Substitutions in a minibinder against an alphaproteobacterial rhamnosyltransferase

The binder covered a largely helical surface of a rhamnosyltransferase from Alphaproteobacteria. Alanines, leucines and other nonpolar residues lay there among several arginines, with loops bordering the helices. The starting design, a 90-residue minibinder, rested its second and third helices on this surface. All structures and binding outcomes below came from computation, and none was measured.

Target sequence: MQDERRRRLAAVLLTSDPLLKVERALAGVETTDIDGQAEGRDSDPADLDPWPLPARRARPPLLDPADMPKRGSGSDRGRAALLHAIAHIEINAIDLAADMAGRFTPTLPAADRQAFLDDWTAVMMDEARHFRLLTERLVAYGVSYGDLPAHSGLFDAALRTRDDVAARLAVAPLVLEARGLDVTPAMINRLRRAGDTESARVLEEIYEDEIGHVAAGVRWFERVCAHRGLAPATAFRDLVAAYYGPGLKKPFNQEGRRRSGFPVTWYDAPELQKSFTTSS

Starting binder sequence: MKKEKEREEIIKKIFEEFKEELIKKGEGLSDEELEKLYFKLENKYLDEMVETFIAMGLPIEELGDMYMKLFEKFDEFYPEELEKIRKKKK

Computed backbone of the complex, before any changes:
Amino acid sequence: MQDERRRRLAAVLLTSDPLLKVERALAGVETTDIDGQAEGRDSDPADLDPWPLPARRARPPLLDPADMPKRGSGSDRGRAALLHAIAHIEINAIDLAADMAGRFTPTLPAADRQAFLDDWTAVMMDEARHFRLLTERLVAYGVSYGDLPAHSGLFDAALRTRDDVAARLAVAPLVLEARGLDVTPAMINRLRRAGDTESARVLEEIYEDEIGHVAAGVRWFERVCAHRGLAPATAFRDLVAAYYGPGLKKPFNQEGRRRSGFPVTWYDAPELQKSFTTSS
Amino acid sequence: MKKEKEREEIIKKIFEEFKEELIKKGEGLSDEELEKLYFKLENKYLDEMVETFIAMGLPIEELGDMYMKLFEKFDEFYPEELEKIRKKKK
């Protein structure tokens, strides 16, 4: 049961095509209609150890600004680039959630494994839905995902935290997702002021789901800390300092973080707001 | 640290270009036309910022931070500096 679900998560991670990755993320978990099909049964379930890294995607060529598709009144390129950038974040977030669920479930106490797998599979499905919504909006701009340059540090963050679920929780949901709460309202306002109400609604849905994702991060971080006998506020700050060199940036969306149950005493600490110089 | 300082200088330059264009194109406009110009230019220079940082290889998860920095400058500008432009027209 858990091995079959973890196998489906690995299939999502190993899929390089973005549209197929999304289809597998949404269908492989919700469908559950396994008819004993032996497709890929040569891929033995026992090969889940070691757990795989996400498949690398082919990078599209960098387009000159003059070659970029144009739609609307002639200033649509920045909005298309914004939506494309957010879509790129969301597809990497699919990988992070799948990796959280598949990599770390076996490392938890047996009593916690089902809930952990369920929670992070649901996050993965949210991220897949968000990507689909954004790519549908990109069609209105005459842009497909992959048409624009994109660069992300999310894979490096996953690599650095791959050996410790507490480090992964501290960095991925509690720093990177939580930063989304801080910045997304400004992007929503931008889209509304530009008259793109449909894209603004998409980002509002993403924002509300991010609250839930950060809340899951808080709950699981607390539970892992309790298992280890660690105080969560101290552990969070130590792990951020160790695994996230840039430090935390103001301003914080304290209301969004409060709705997530994210205690201000964890993240609003002077030692975290100064840049840590990393040699790596 | 050097990259962060460079990014801040780019944002400052974009904002200065916005102000220069607003003043030049705002000459002789009615109050309503000036306000429409302001939001048109705000959109233009936000788009320029996005294109600039993407071309420079900015990690996309940092794009929201750049938005916040530029929006702060617009929010500080809009009530008072636009009003000064309106007063000079009278």
């Amino acid at each position: 049961m858990q091995d079959e679900r973890r196998r489906r998560l690995a299939a999502v991670l190993l899929t390089s095509d973005p549209l197929l990755k999304v289809e597998r993320a949404l269908a492989g978990v919700e469908t559950t209609d396994i008819d004993g099909q032996a497709e890929g049964r040569d891929s033995d379930p026992a090969d889940l150890d070691p757990w795989p890294l996400p498949a690398r995607r082919a990078r599209p060529p960098l387009l000159d600004p003059a070659d970029m598709p144009k739609r609307g009144s002639g200033s649509d390129r920045g909005r298309a680039a914004l939506l494309h950038a957010i879509a790129h974040i969301e597809i990497n977030a699919i990988d992070l959630a799948a990796d959280m669920a598949g990599r770390f479930t076996p490392t938890l106490p047996a009593a916690d494994r089902q809930a952990f797998l369920d929670d992070w599979t649901a996050v993965m499905m949210d991220e897949a839905r968000h990507f689909r919504l954004l790519t549908e909006r990109l069609v209105a701009y005459g842009v497909s995902y992959g048409d624009l340059p994109a660069h992300s540090g999310l894979f490096d963050a996953a690599l650095r935290t791959r050996d410790d679920v507490a480090a992964r929780l501290a960095v991925a949901p509690l720093v990177l997702e939580a930063r989304g709460l801080d910045v997304t309202p400004a992007m929503i306002n931008r889209l509304r002021r530009a008259g793109d109400t449909e894209s603004a609604r998409v980002l509002e849905e993403i924002y509300e789901d991010e609250i839930g994702h950060v809340a899951a991060g808080v709950r699981w971080f607390e539970r892992v800390c309790a298992h280890r006998g660690l105080a969560p506020a101290t552990a969070f700050r130590d792990l951020v300092a160790a695994y996230y060199g840039p430090g935390l940036k103001k301003p914080f969306n304290q209301e969004g973080r409060r709705r997530s149950g994210f205690p201000v005493t964890w993240y609003d600490a002077p030692e975290l707001q100064k840049s840590f110089t990393t040699s790596s | 640290m050097k990259k962060e300082k460079e990014r801040e200088e780019i944002i400052k330059k974009i904002f200065e270009e916005f102000k220069e264009e607003l003043i030049k194109k705002g000459e002789g406009l009615s109050d309503e036309e000036l306000e429409k110009l302001y939001f048109k230019l705000e959109n233009k220079y936000l788009d320029e910022m996005v294109e600039t940082f993407i071309a420079m290889g900015l990690p996309i998860e940092e794009l929201g931070d750049m938005y916040m920095k530029l929006f702060e400058k617009f929010d500080e500008f809009y009530p008072e500096e636009l009003e000064k432009i309106r007063k000079k027209k009278k």

Substitutions always refer to the binder. Each mutant was made from, and compared with, the parent, meaning the best design up to that point.

1. E42H/L46M changed two residues in the second helix. Binder Glu42 had formed a salt bridge with target Arg193, and binder Leu46 had rested against target Arg190. Predicted affinity decreased, and the starting design remained the parent. The mutant could not be placed reliably on the target, so its contacts were unknown. Histidine is mostly uncharged at neutral pH and would probably replace the salt bridge poorly, although the methionine may also have contributed.

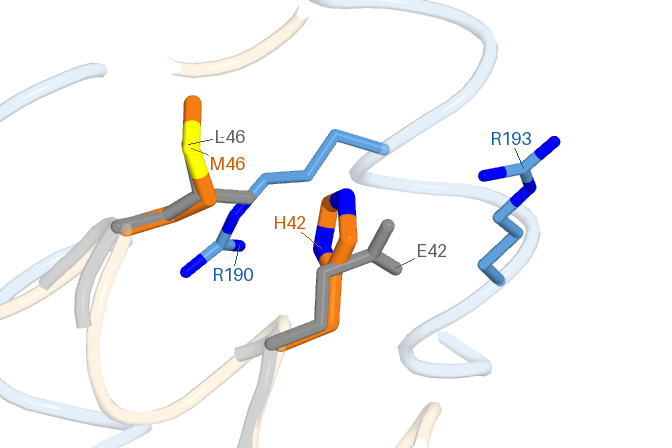
E42H/L46M beside target Arg190 and Arg193, with old side chains in gray, new ones in orange and target residues in blue. Here and below, any dashes link polar atoms that lie close in one sampled model; a bond that most other predictions lack is treated as absent in the text.

2. E42Q/I60Q replaced the same glutamate, the partner of target Arg193, together with Ile60 at the start of the third helix. The isoleucine had packed against target Ala85, His88, Ile89, Ala150 and His151, and its backbone had hydrogen-bonded to that of His151. The pair was predicted to be harmful and was dropped. Again no dependable binding pose emerged. Glutamine keeps the shape of glutamate but lacks its charge, and at position 60 it may have been too long for the enclosed site. Either could account for the result.

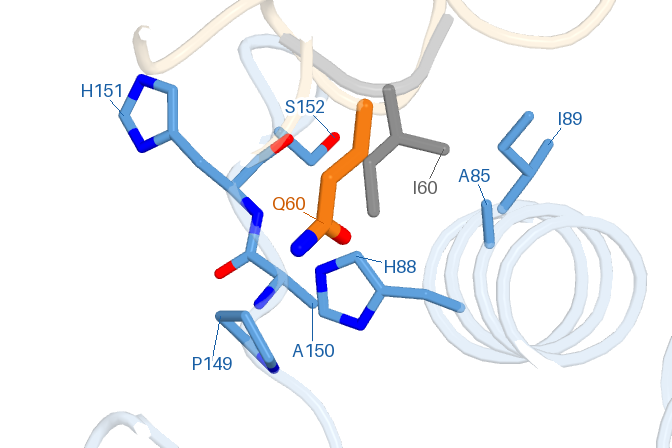
I60Q, laid onto the parent's pose, near target Ala85, His88, Ile89 and His151.

3. E48M/I60S/M68L combined a change at binder Glu48, which had no consistent target contact, with changes at Ile60, in its site between target Ala85 and His151, and binder Met68, which lay on target Val183 and Pro251. Predicted affinity increased greatly, and this mutant became the parent. Ser60 still packed against target Ala85, His88 and Ile89, kept the backbone bond to His151, and added hydrogen bonds to the backbones of Ala85 and His151. Leu68 retained the methionine's partners, while Met48 only grazed target Pro69. Binder Glu61 and Leu63 gained packing on target Leu154 and Leu82, respectively, though Leu46 and Pro59 lost contacts. A small hydroxyl side chain can satisfy backbone groups in a tight space, which made serine a plausible source of the gain, but it was not tested alone.

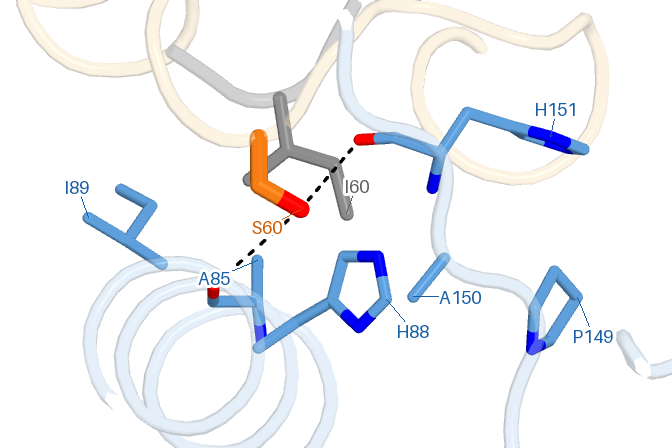
I60S among target Ala85, His88, Ile89 and His151.

4. A55L/Y78K altered binder Ala55, which had only brushed target Leu62, Leu63 and Pro149, and binder Tyr78, which had no lasting contact. The combination was predicted to be helpful and was carried forward. Leu55 packed against target Leu63, and Lys78 stayed clear of the target. Binder Leu46 returned to target Arg190, while Ser60 lost its hydrogen bond to target Ala85. The longer side chain at 55 probably reached a nonpolar patch that alanine left mostly uncovered, although an indirect effect of the lysine could not be excluded.

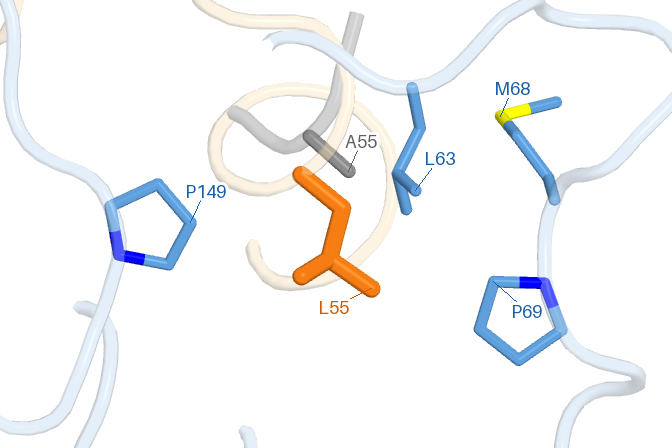
A55L near target Leu63, Met68, Pro69 and Pro149.

5. I54V/F71D replaced binder Ile54, which had packed on target Ala81 and Pro149, and binder Phe71, which had sat on target Ala186. Predicted affinity rose, giving a new parent. Val54 kept Ala81 and exchanged Pro149 for Leu148, and Asp71 formed a salt bridge with target Arg190. That arginine also gained a salt bridge with binder Glu42 and lost the one with binder Asp47, while binder Tyr67 came onto target Ala186. A carboxylate may have suited the neighborhood of Arg190 better than an aromatic ring did, but the valine's share was unresolved.

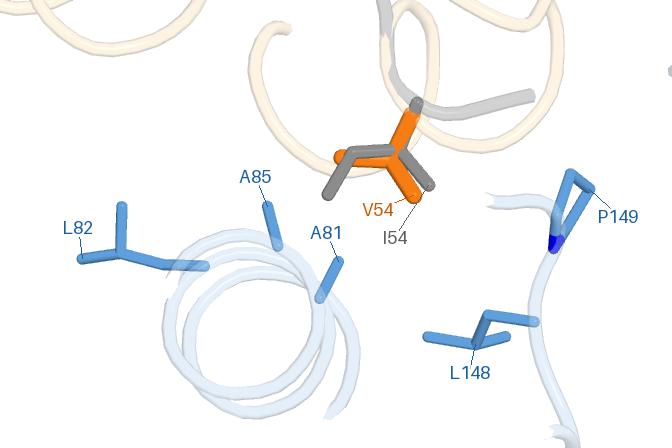
I54V beside target Ala81, Leu148 and Pro149.

6. E42D/T52I/E61P changed three contacting residues. Binder Glu42 had paired with target Arg190, and Thr52 had packed on target Met68. Binder Glu61 had lain against target Ser152 and Leu154, hydrogen-bonding to Ser152 and the backbone of Gly153. An increase in predicted affinity made this mutant the parent. Asp42 formed salt bridges with both Arg190 and Arg193, and its backbone hydrogen-bonded to Arg190. Nearby, the backbone of binder Phe39 bonded to Arg193, and binder Asn43 bonded to the backbone of Arg190. Pro61 kept the packing without the glutamate's hydrogen bonds, and Ile52 made only slight contact with target Pro65. The shorter acid may have let the helix settle closer to the arginines, and proline is usually well tolerated in the first turn of a helix. Neither effect was isolated.

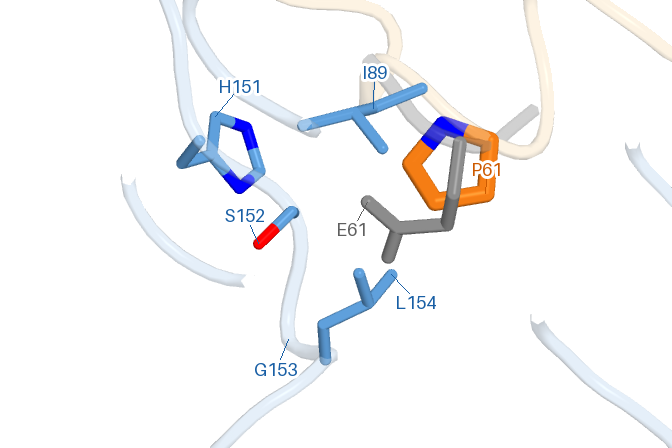
E61P next to target Ser152, Gly153 and Leu154.

7. L46F/M66E exchanged binder Leu46, which had rested on target Arg190, and Met66, which had no regular target partner. The model predicted lower affinity, so the parent was retained. Phe46 still packed on Arg190, and Glu66 made no steady contact. However, the backbone hydrogen bonds from binder Phe39 and Asp42 to the arginines disappeared, and binder Asn43 switched from the backbone of Arg190 to that of Arg193. The bulkier ring may have displaced this polar network.

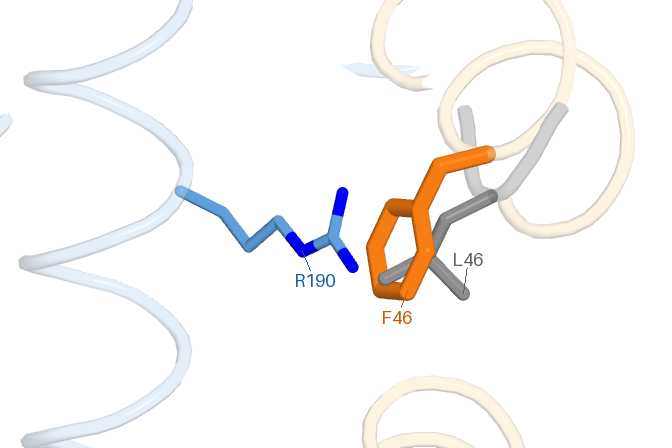
L46F against target Arg190.

8. D42Y/N43Y/G57N replaced binder Asp42, which had bridged target Arg190 and Arg193, and Asn43, which had packed on and hydrogen-bonded to Arg190. Binder Gly57, in a loop, had lightly touched target Leu62 and His151. These substitutions were predicted to be very harmful and were discarded. The model found no trustworthy placement for the binder. The tyrosines removed a negative charge and added bulk where short polar side chains had fitted, which probably disrupted the arginine site. Losing glycine could also have strained the loop.

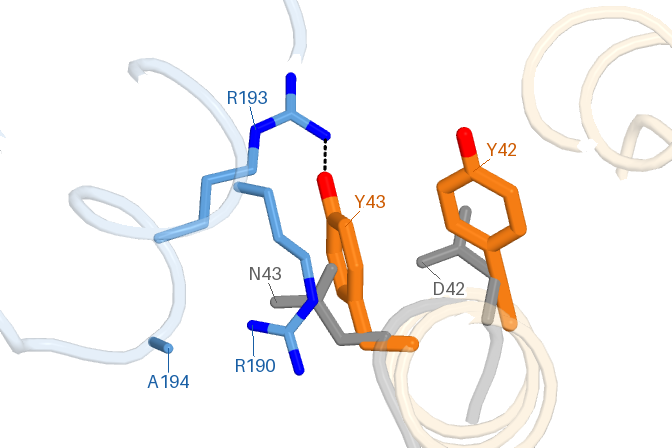
N43Y and D42Y near target Arg190, Arg193 and Ala194.

9. F15L/P61D/M66E involved binder Pro61, which had packed on target Ser152 and Leu154, and two residues without steady target contacts, Phe15 and Met66. Predicted affinity was about the same, and the parent stayed. Asp61 preserved the packing and hydrogen-bonded to the backbone of target Gly153, while Leu15 and Glu66 remained out of contact. Small gains elsewhere came with losses, including the packing of binder Leu68 on target Val183. Proline therefore seemed dispensable at 61. The tolerance of M66E here also pointed toward L46F as the problem in mutant 7, without proving it.

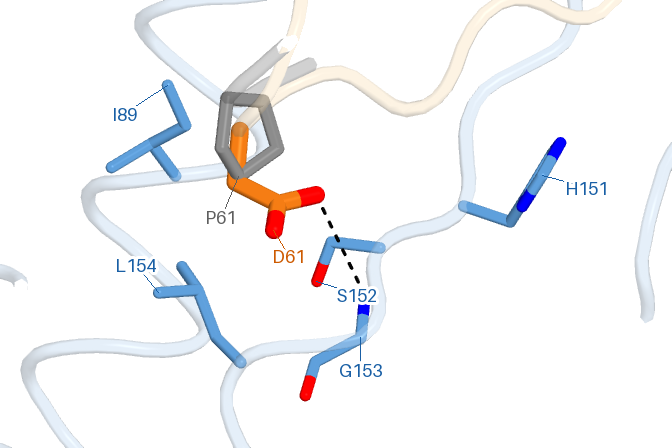
P61D beside target Ser152, Gly153 and Leu154.

10. F39A/I52V/L63F altered binder Phe39, which had packed on target Arg193 and bonded to it through the backbone. Binder Ile52 had skimmed target Pro65, and binder Leu63 had skimmed target Leu82 and Ala85. The set was predicted to be harmful and was not kept. Phe63 packed on target Leu82, Ala85 and Met187, and Val52 on target Met68, but Ala39 lost touch with the target. The hydrogen bonds from binder Asp42 and Asn43 to Arg190 also went. As in mutant 7, new packing apparently did not compensate for disturbing the arginine site, whether the disturbance came from the missing ring at 39 or the added one at 63.

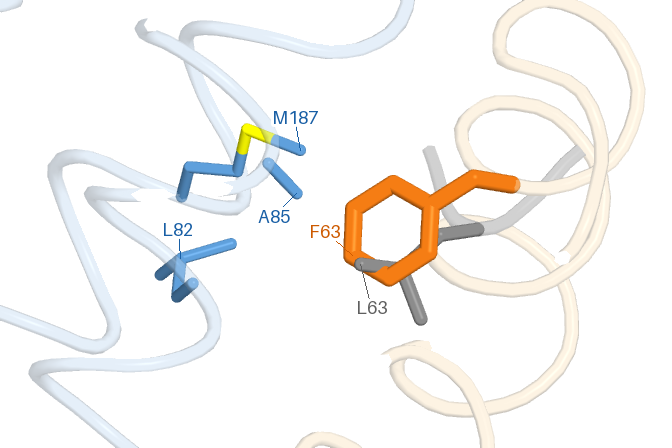
L63F near target Leu82, Ala85 and Met187.

11. F39Y/L55M/Y67P replaced binder Phe39, on target Arg193, along with Leu55 and Tyr67. Leu55 had packed on target Pro65 and Met68 and shared a backbone hydrogen bond with target Leu63. Tyr67 had spanned target Leu82, Ala186, Met187 and Arg190. Predicted affinity fell sharply, leaving the parent in place. No reliable complex was obtained. Proline was the likeliest cause, since it removed a broadly packed ring and a backbone hydrogen-bond donor within the third helix. The two milder substitutions could not be judged separately.

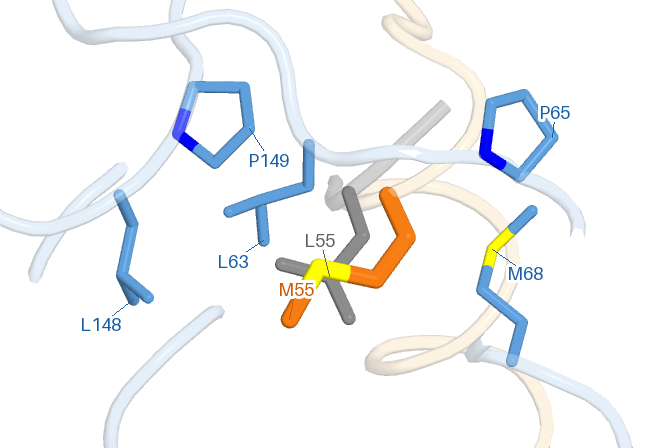
L55M near target Leu63, Pro65 and Met68.

12. K44P/D65N/F74Y changed binder Asp65, which had formed salt bridges with target Arg179 and Lys249. Binder Lys44 and Phe74 had made only marginal contact with target Ser75 and Arg190, respectively. A large decrease in affinity was predicted, and the mutant was set aside. Its position on the target was uncertain. Asparagine could not supply the charge for those salt bridges, and proline may have distorted the second helix, so either or both could have been responsible.

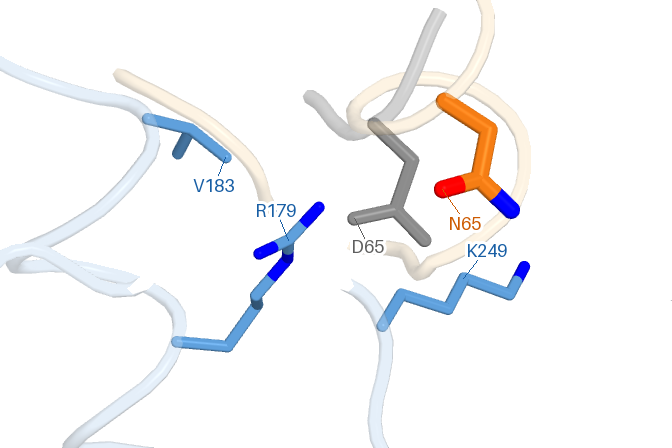
D65N, laid onto the parent's pose, near target Arg179, Val183 and Lys249.

13. M1S/K40E altered the binder's first residue and a lysine in its second helix, neither of which had consistently touched the target. The pair was predicted to be harmless but offered no clear gain, and the parent was unchanged. Neither new residue made steady contact. Binder Ile52 picked up target Met68, while binder Leu55 lost target Pro65. Extra negative charge seemed to bring little when it had no basic partner on the target.

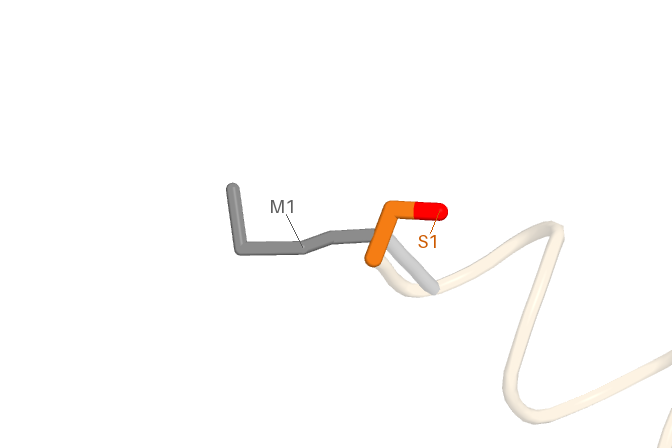
M1S, with no target residue close enough to be drawn.

14. L55V/L63N replaced binder Leu55, which had packed on target Pro65 and Met68 and bonded to the backbone of target Leu63. The binder's own Leu63 had lightly touched target Leu82 and Ala85. The two together were predicted to be strongly harmful and were not adopted. The binder had no well-defined pose. Earlier designs had docked with alanine at 55, so shortening alone seemed an incomplete explanation. Valine's branching is less favorable in a helix, and asparagine at 63 put a polar group in nonpolar surroundings, possibly unsettling the fold as well as the interface.

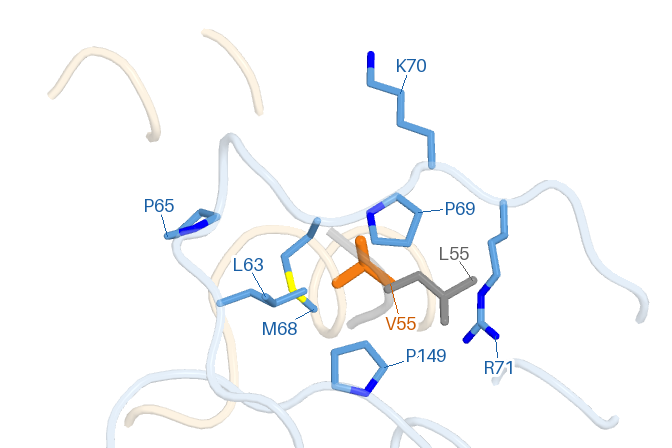
L55V near target Leu63, Pro65 and Met68.

The best design was mutant 6, which carried E42D/E48M/T52I/I54V/A55L/I60S/E61P/M68L/F71D/Y78K relative to the start. Its predicted affinity was much higher than that of the starting design, and its interface was modelled with confidence.

Final binder sequence: MKKEKEREEIIKKIFEEFKEELIKKGEGLSDEELEKLYFKLDNKYLDMMVEIFVLMGLPSPELGDMYLKLDEKFDEFKPEELEKIRKKKK

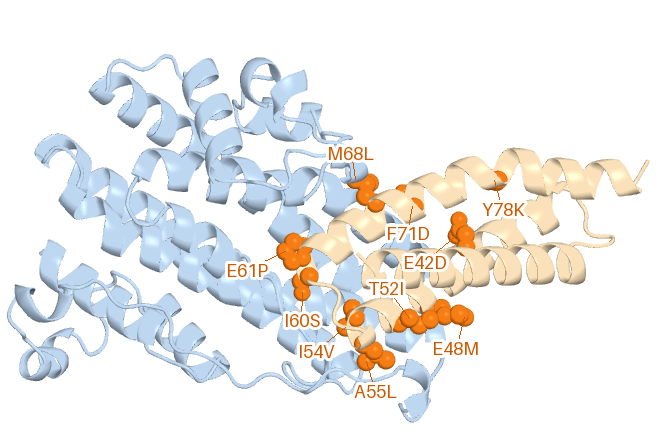
The final complex, with the target in pale blue, the binder in pale orange and the side chains that differ from the start as orange spheres.

The predictions favored acidic side chains placed directly against the target's basic residues, with the caveat that every substitution was tested alongside others. Binder Asp42 and Asp71 engaged target Arg190, and Asp42 also reached Arg193, supported by binder Phe39, Asn43 and Leu46. Binder Asp65 paired with target Arg179 and Lys249, Asp47 with Arg79, and Glu51 with Arg77.

Between these charges, the models favored moderately sized nonpolar residues: binder Val50 and Val54 on target Ala81, Leu55 on target Pro65 and Met68, and Leu68 on target Val183 and Pro251. Binder Tyr67 supplied a broad aromatic contact from target Leu82 to Arg190. A small hydrogen-bonding serine suited position 60, beside target Ala85 and His151, while position 61 accepted proline or aspartate. The predictions argued against removing the charge at 42 or 65, adding bulk at 42, 43 or 46, stripping the ring from 39, replacing leucine at 63 with asparagine or phenylalanine, and putting proline in the middle of either binding helix.